Antibody substitutions against a bacterial DUF3892 domain-containing protein

The target, a bacterial DUF3892 domain-containing protein, has this sequence: MADARVTCITRQPRKSPHEGITHLGGHGWKRSKAEVIAAIEGRRDTFYLQVAGERSEINVLNGPNGKYLRAYANGQWNDSLLTLPPCI

The starting antibody Fv is: VH: QVELVQSGAEVKKPGESLKISCKGSGYRFSLSVYGWVRQAPGKGLEWMGIIFLATDWPRYSPSFQGQVTISADKSISTAYLQWSSLKASDTAMYYCARNLGLYYHSPPGYWGQGTLVTVSS VL: DIALTQPASVSGSPGQSITISCTGTSSDVEDYDYVSWYQQHPGKAPKLMIYEDSKRPSGVSNRFSGSKSGNTASLTISGLQAEDEADYYCSSFDFSIIQQVFGGGTKLTVL

A model of the two together, with the target as the first chain:
Amino acid sequence: MADARVTCITRQPRKSPHEGITHLGGHGWKRSKAEVIAAIEGRRDTFYLQVAGERSEINVLNGPNGKYLRAYANGQWNDSLLTLPPCI
Amino acid sequence: QVELVQSGAEVKKPGESLKISCKGSGYRFSLSVYGWVRQAPGKGLEWMGIIFLATDWPRYSPSFQGQVTISADKSISTAYLQWSSLKASDTAMYYCARNLGLYYHSPPGYWGQGTLVTVSS
Amino acid sequence: DIALTQPASVSGSPGQSITISCTGTSSDVEDYDYVSWYQQHPGKAPKLMIYEDSKRPSGVSNRFSGSKSGNTASLTISGLQAEDEADYYCSSFDFSIIQQVFGGGTKLTVL
């Protein structure tokens, strides 16, 4: 089970903030939202980010348009995943 | 309430360096995307580049890559635009702007008052 | 890369409605993010008038409205007033260069 640091996201145009995320990436890797969700739910990998000195875990949520990813820290969901730059 | 306050007007000679500033206020400064916009006298708006403060990562428009440096100091809520060697063609008004939302393609929603930079011998 | 084309100028009389167009160079609608509109009076910073094609920020008059059809966005100003005389810029996001892009601007004259 790897614990991968996420440093970038890719988003599609004209979508809600979190639902518009299509990919997550880090040093040397980029994976689709579906691949990351499957890895988390299958307990194969964990994912985190570090922003402004705060570590957040990335977890799966159910929304009206299906599953999506969001950052979680200190017992609360937060928006730090949105603040990441695009994957190049 | 978001407010962006820029440093004062500058009169410089070709070849001199310059660093201008944009001090932000309000919540989420360190999570926001800031950018710089150039407007030459009588001309339109040109987007120069952005900085992701959450990751301290600048991204430049192609025509400005290598021409300027965009940076920030989060401890004093300030973004910077910097030239190592000014040219007369750098004479323009420079605006800083903060994205309306947190995500990288959110439009600029908050603008500083502008910094006039004049470069002449 | 995308480019946004605006007419150089438009004019109208007080009380009339006018429309400013903003046309993208790509025919593929999915290449374009939402369009924003900015008003700029001489010597002043731009002001956000419309975002997400048609939404108004707090404090912007409902005389200003935005719409989009295909690769063309439109800003409509109804009940034209002298204070509306300004430059207007459209903007969108170009995902190929990861930057905002401005149209060339439109000078609105109120006659």

The site has two parts. Near the target's C-terminus, Thr83, Leu84, Pro85, Pro86 and Ile88 form a mostly nonpolar patch, covered chiefly by the heavy chain. The other part, comprising target Arg11 on a strand and Pro13 and Arg14 in the following loop, meets CDR-H3 and the light chain. Residues are numbered sequentially along each chain. All structures and binding effects here are computed, and none has been measured.

The first step changes light-chain Asp53 to Asn in CDR-L2, where the aspartate makes no consistent contact with the target. The calculation strongly disfavors the substitution, so the starting design remains the current lead. The variant cannot be placed reliably on the target, which leaves no contacts to explain the result.

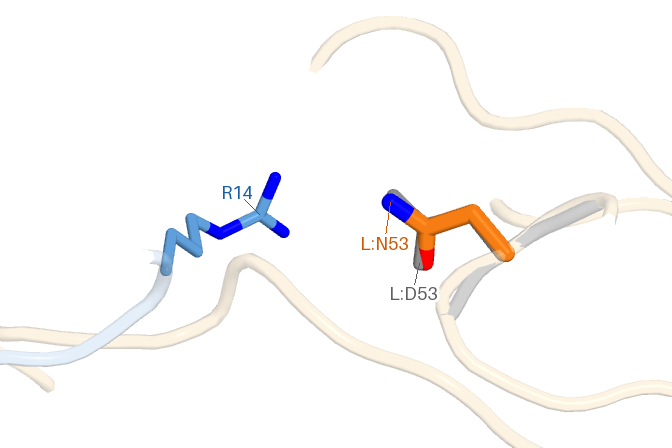
Light-chain Asp53 (gray) to Asn (orange), with the variant overlaid on the earlier pose and target Arg14 in blue. In every panel, a dashed line is a polar contact in that particular model; the text goes by what most predictions agree on, which may be fewer bonds.

Next comes heavy-chain His105 to Trp in CDR-H3. The histidine lies against target Arg11 and hydrogen-bonds to it. This substitution is favored, and the variant becomes the current lead. Tryptophan gives up the hydrogen bond but touches both Arg11 and target Ile9, while heavy-chain Tyr103 and Tyr104 lose their contacts with Arg11. The larger ring probably suits the nonpolar surface of this strand.

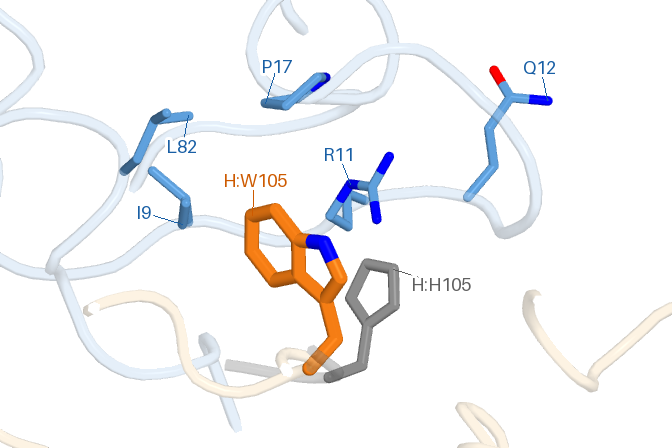
Heavy-chain His105 to Trp, with target Ile9, Arg11, Gln12, Pro17 and Leu82.

Light-chain Glu30 to Ile replaces a CDR-L1 residue that only grazes target Pro13. The calculation shows no clear preference, and the glutamate stays. Isoleucine finds no lasting contact, suggesting a peripheral position.

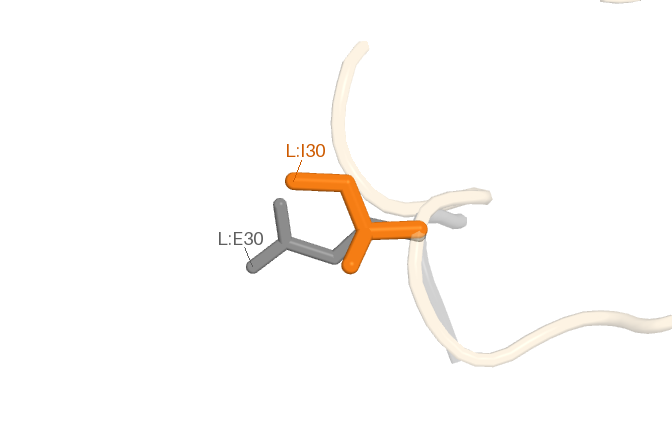
Light-chain Glu30 to Ile, with no target residue near enough to draw.

In CDR-H2, heavy-chain Phe52 to Leu removes a ring that rests on target Pro85 and Pro86. The substitution is strongly favored and joins Trp105 in the current lead. Leucine touches only Pro85, but heavy-chain Tyr103 now reaches target Pro17, and light-chain Tyr34 hydrogen-bonds to the backbone of target Arg14. A smaller hydrophobic side chain may let the other loops settle more closely.

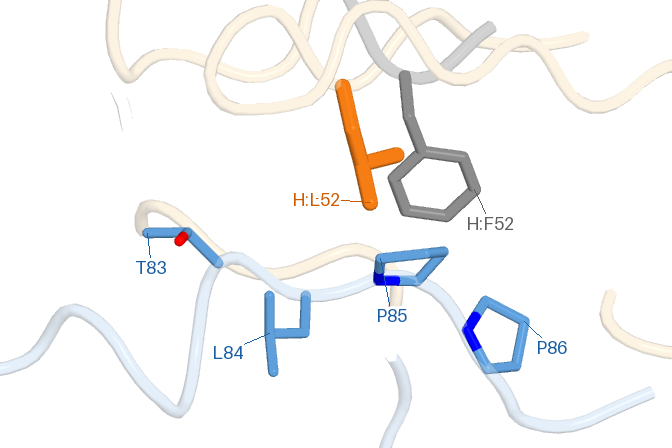
Heavy-chain Phe52 to Leu, with target Thr83, Leu84, Pro85 and Pro86.

The next step takes light-chain Asp31 to Val, at a CDR-L1 position in marginal contact with target Pro13. The computed result is about the same, so the substitution is not kept. Valine's contact is equally faint, which probably explains why the change in chemistry matters little.

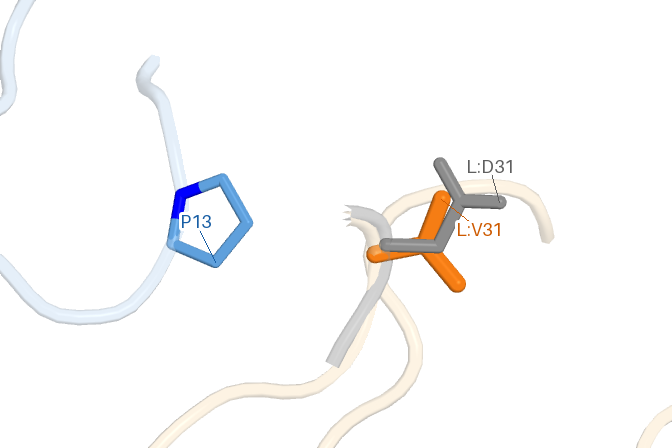
Light-chain Asp31 to Val, beside target Pro13.

Heavy-chain Trp57 to Arg alters a CDR-H2 residue that spans target Pro85, Pro86 and Ile88. The calculation disfavors it, and tryptophan is retained. Of those partners, arginine keeps only Pro85. A flexible, charged side chain is likely a poorer cover for this nonpolar patch than a broad ring.

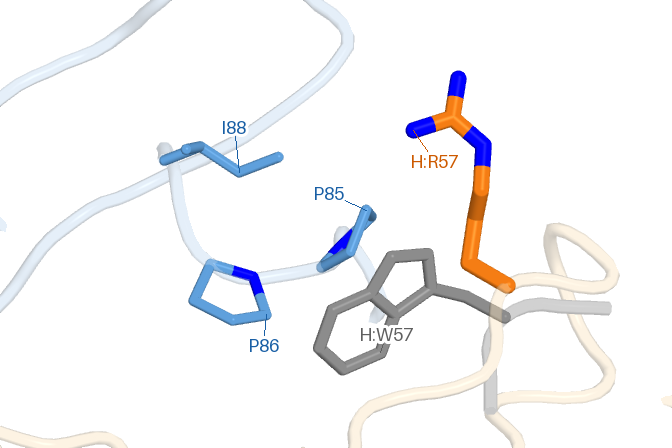
Heavy-chain Trp57 to Arg, with target Pro85, Pro86 and Ile88.

Back in CDR-L1, light-chain Val35 to Asp replaces a residue that scarcely reaches target Arg14. This variant is strongly disfavored and set aside. The aspartate makes no stable target contact. Although light-chain Tyr34 gains a hydrogen bond to target Arg11, Arg14 loses a hydrogen bond with light-chain Asp33 and a salt bridge that light-chain Asp53 makes in the current lead. A charge here may disturb the packing that positions these loops.

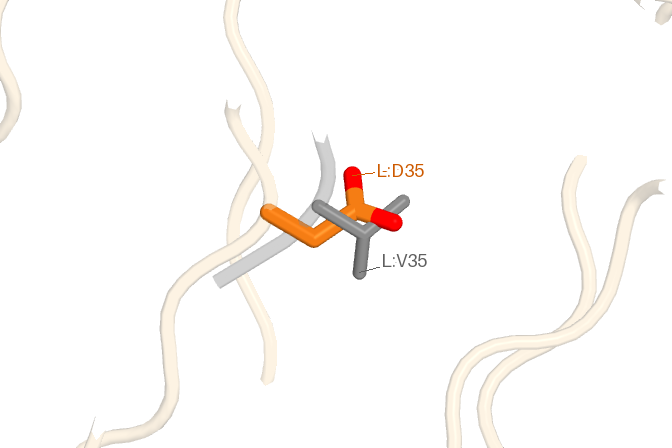
Light-chain Val35 to Asp, with no target residue close enough to show.

Light-chain Asp33 to Trp changes a CDR-L1 residue tied to target Arg14 by hydrogen bonds involving the backbone of each. The calculation strongly disfavors the change, and the current lead stands. Tryptophan lies against target Pro13, Arg14 and Lys15, but those hydrogen bonds disappear, as does the one from light-chain Tyr34. The added surface apparently cannot replace a precise polar fit.

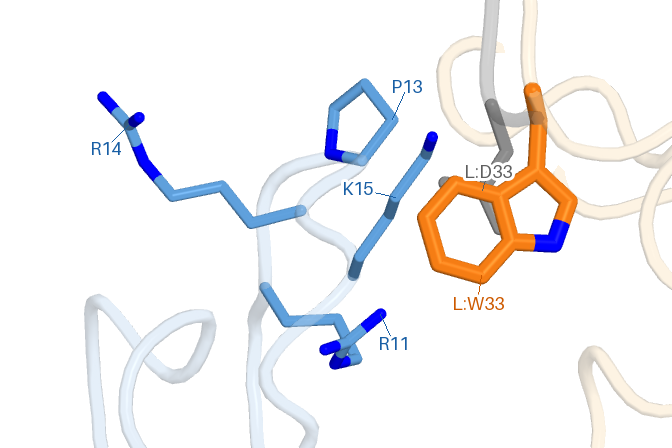
Light-chain Asp33 to Trp, with target Arg11, Pro13, Arg14 and Lys15.

In CDR-H3, heavy-chain Tyr104 to Pro replaces a side chain lying on target Pro85 and Pro86. It is strongly disfavored, so tyrosine stays. The new proline reaches only Pro86, and neighboring heavy-chain Trp105 loses target Pro17. Both the missing aromatic ring and proline's constraint on the backbone could contribute.

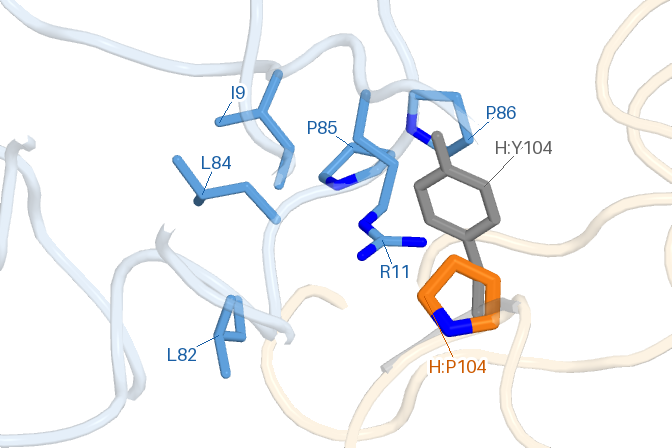
Heavy-chain Tyr104 to Pro, with target residues including Arg11, Pro85 and Pro86.

Light-chain Val29 to Trp enlarges a CDR-L1 residue with no regular target partner. The calculation is indifferent, and valine is kept. Even tryptophan only brushes target Arg14, seemingly too lightly to matter.

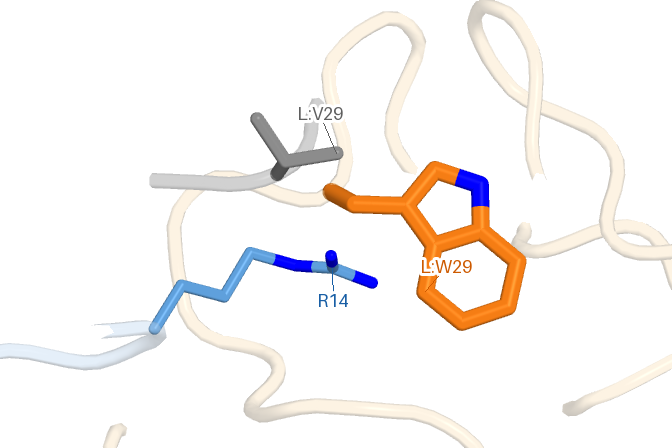
Light-chain Val29 to Trp, near target Arg14.

In the same loop, light-chain Tyr32 to Phe removes the hydroxyl from a residue that skims target Pro13 and Arg14. Neither version is clearly favored, and the current lead is unchanged. Phenylalanine makes the same slight contacts, so the hydroxyl appears dispensable.

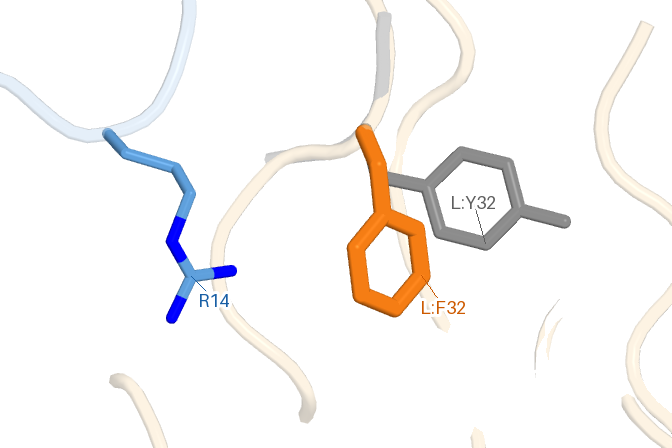
Light-chain Tyr32 to Phe, near target Arg14.

In CDR-L3, light-chain Phe95 to Gln replaces a ring that sits against target Arg11 and Pro13. The calculation favors the substitution, and it enters the current lead. Glutamine keeps the Pro13 contact and hydrogen-bonds to Arg11, which also gains a salt bridge with light-chain Asp33 and contact with heavy-chain Tyr104. Farther away, heavy-chain Leu102 meets target Thr83. An amide probably suits the arginine's charged end better than a phenyl ring does, and may leave room for other partners.

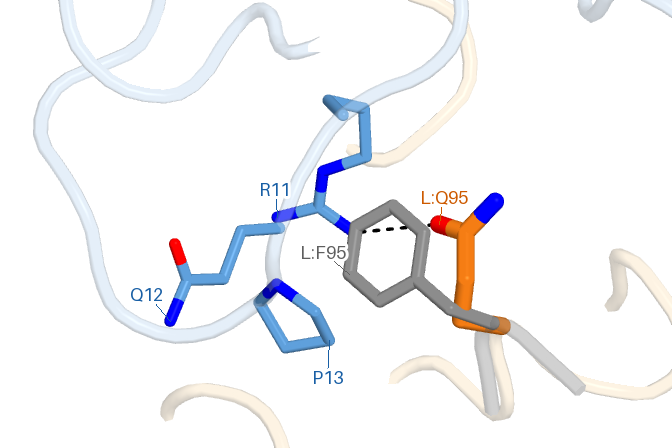
Light-chain Phe95 to Gln, with target Arg11, Gln12 and Pro13.

Light-chain Asp53 to Trp revisits CDR-L2, where the aspartate now forms a salt bridge with target Arg14. The variant is strongly disfavored and is dropped. Tryptophan has no consistent target contact, and light-chain Asp33 loses its salt bridge to target Arg11 and a hydrogen bond to Arg14. Since the similarly sized asparagine also fares badly in place of Asp53, the negative charge may be what matters, although the starting design shows no steady salt bridge here.

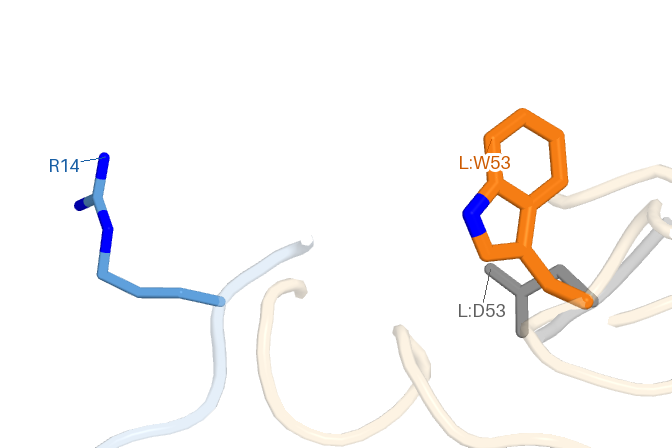
Light-chain Asp53 to Trp, with target Arg14.

The following step tries light-chain Asp33 to Trp in the lead that carries Gln95. Here the aspartate pairs with target Arg11 and touches Pro13, besides hydrogen-bonding to Arg14. Again the calculation strongly disfavors the substitution, and aspartate remains. This time tryptophan holds no lasting target contact, and heavy-chain contacts with target Thr83 and Pro17 are lost. In both backgrounds, the bulky ring seems to disrupt a polar network that helps seat the antibody.

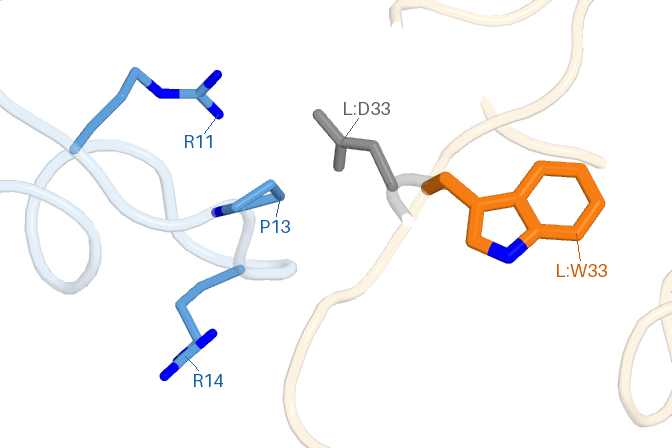
Light-chain Asp33 to Trp, with target Arg11, Pro13 and Arg14.

Light-chain Tyr34 to Glu changes a CDR-L1 residue that lies along target Arg14 and hydrogen-bonds to its backbone. The computed effect is about neutral, so tyrosine is retained. Glutamate still touches Arg14 but lacks the hydrogen bond. Attraction between the opposite charges may offset that loss, though no salt bridge appears.

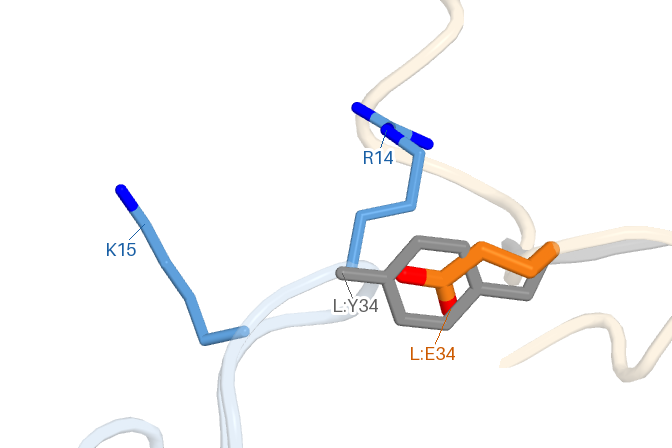
Light-chain Tyr34 to Glu, with target Arg14 and Lys15.

Heavy-chain Leu102 to Asn puts an amide at a CDR-H3 position resting on target Thr83. It is neither favored nor disfavored, and leucine stays. Asparagine only grazes target Leu82 and Thr83, suggesting that close packing here contributes little.

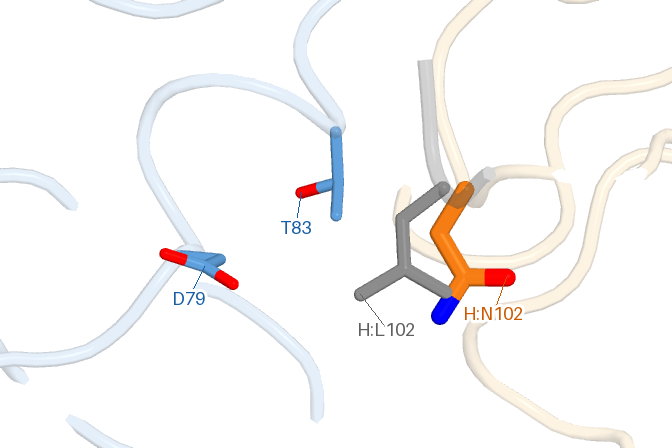
Heavy-chain Leu102 to Asn, with target Asp79 and Thr83.

The best design of the series combines heavy-chain Phe52 to Leu, heavy-chain His105 to Trp and light-chain Phe95 to Gln. The calculation strongly favors it over the start and predicts its interface with confidence.

Its sequence is: VH: QVELVQSGAEVKKPGESLKISCKGSGYRFSLSVYGWVRQAPGKGLEWMGIILLATDWPRYSPSFQGQVTISADKSISTAYLQWSSLKASDTAMYYCARNLGLYYWSPPGYWGQGTLVTVSS VL: DIALTQPASVSGSPGQSITISCTGTSSDVEDYDYVSWYQQHPGKAPKLMIYEDSKRPSGVSNRFSGSKSGNTASLTISGLQAEDEADYYCSSFDQSIIQQVFGGGTKLTVL

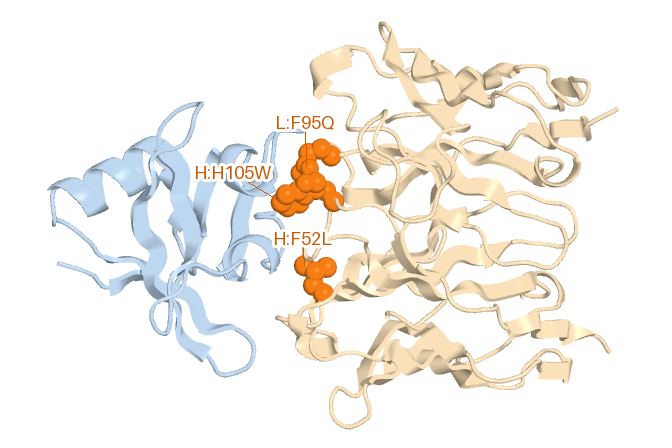
The final complex, with the target in pale blue, the antibody in pale orange and side chains that differ from the start as orange spheres.

Against this target, the predictions favor well-fitted hydrophobic side chains on the heavy chain and polar partners for the arginines on the light chain. The target patch of Pro85, Pro86 and Ile88 is best covered by the aromatic rings of heavy-chain Trp57 and Tyr104, with leucine preferred to phenylalanine at heavy-chain position 52. A large ring at heavy-chain position 105 spans target Ile9, Arg11 and Pro17. Target Arg11 and Arg14 are best met by the amide of light-chain Gln95 and the carboxylates of light-chain Asp33 and Asp53.

The predictions argue against replacing either of those aspartates, putting arginine at heavy-chain position 57 or proline at heavy-chain position 104, and introducing an acid at light-chain Val35, even though it hardly meets the target. The substitutions tried at light-chain positions 29 to 32 and 34, and at heavy-chain position 102, make little predicted difference.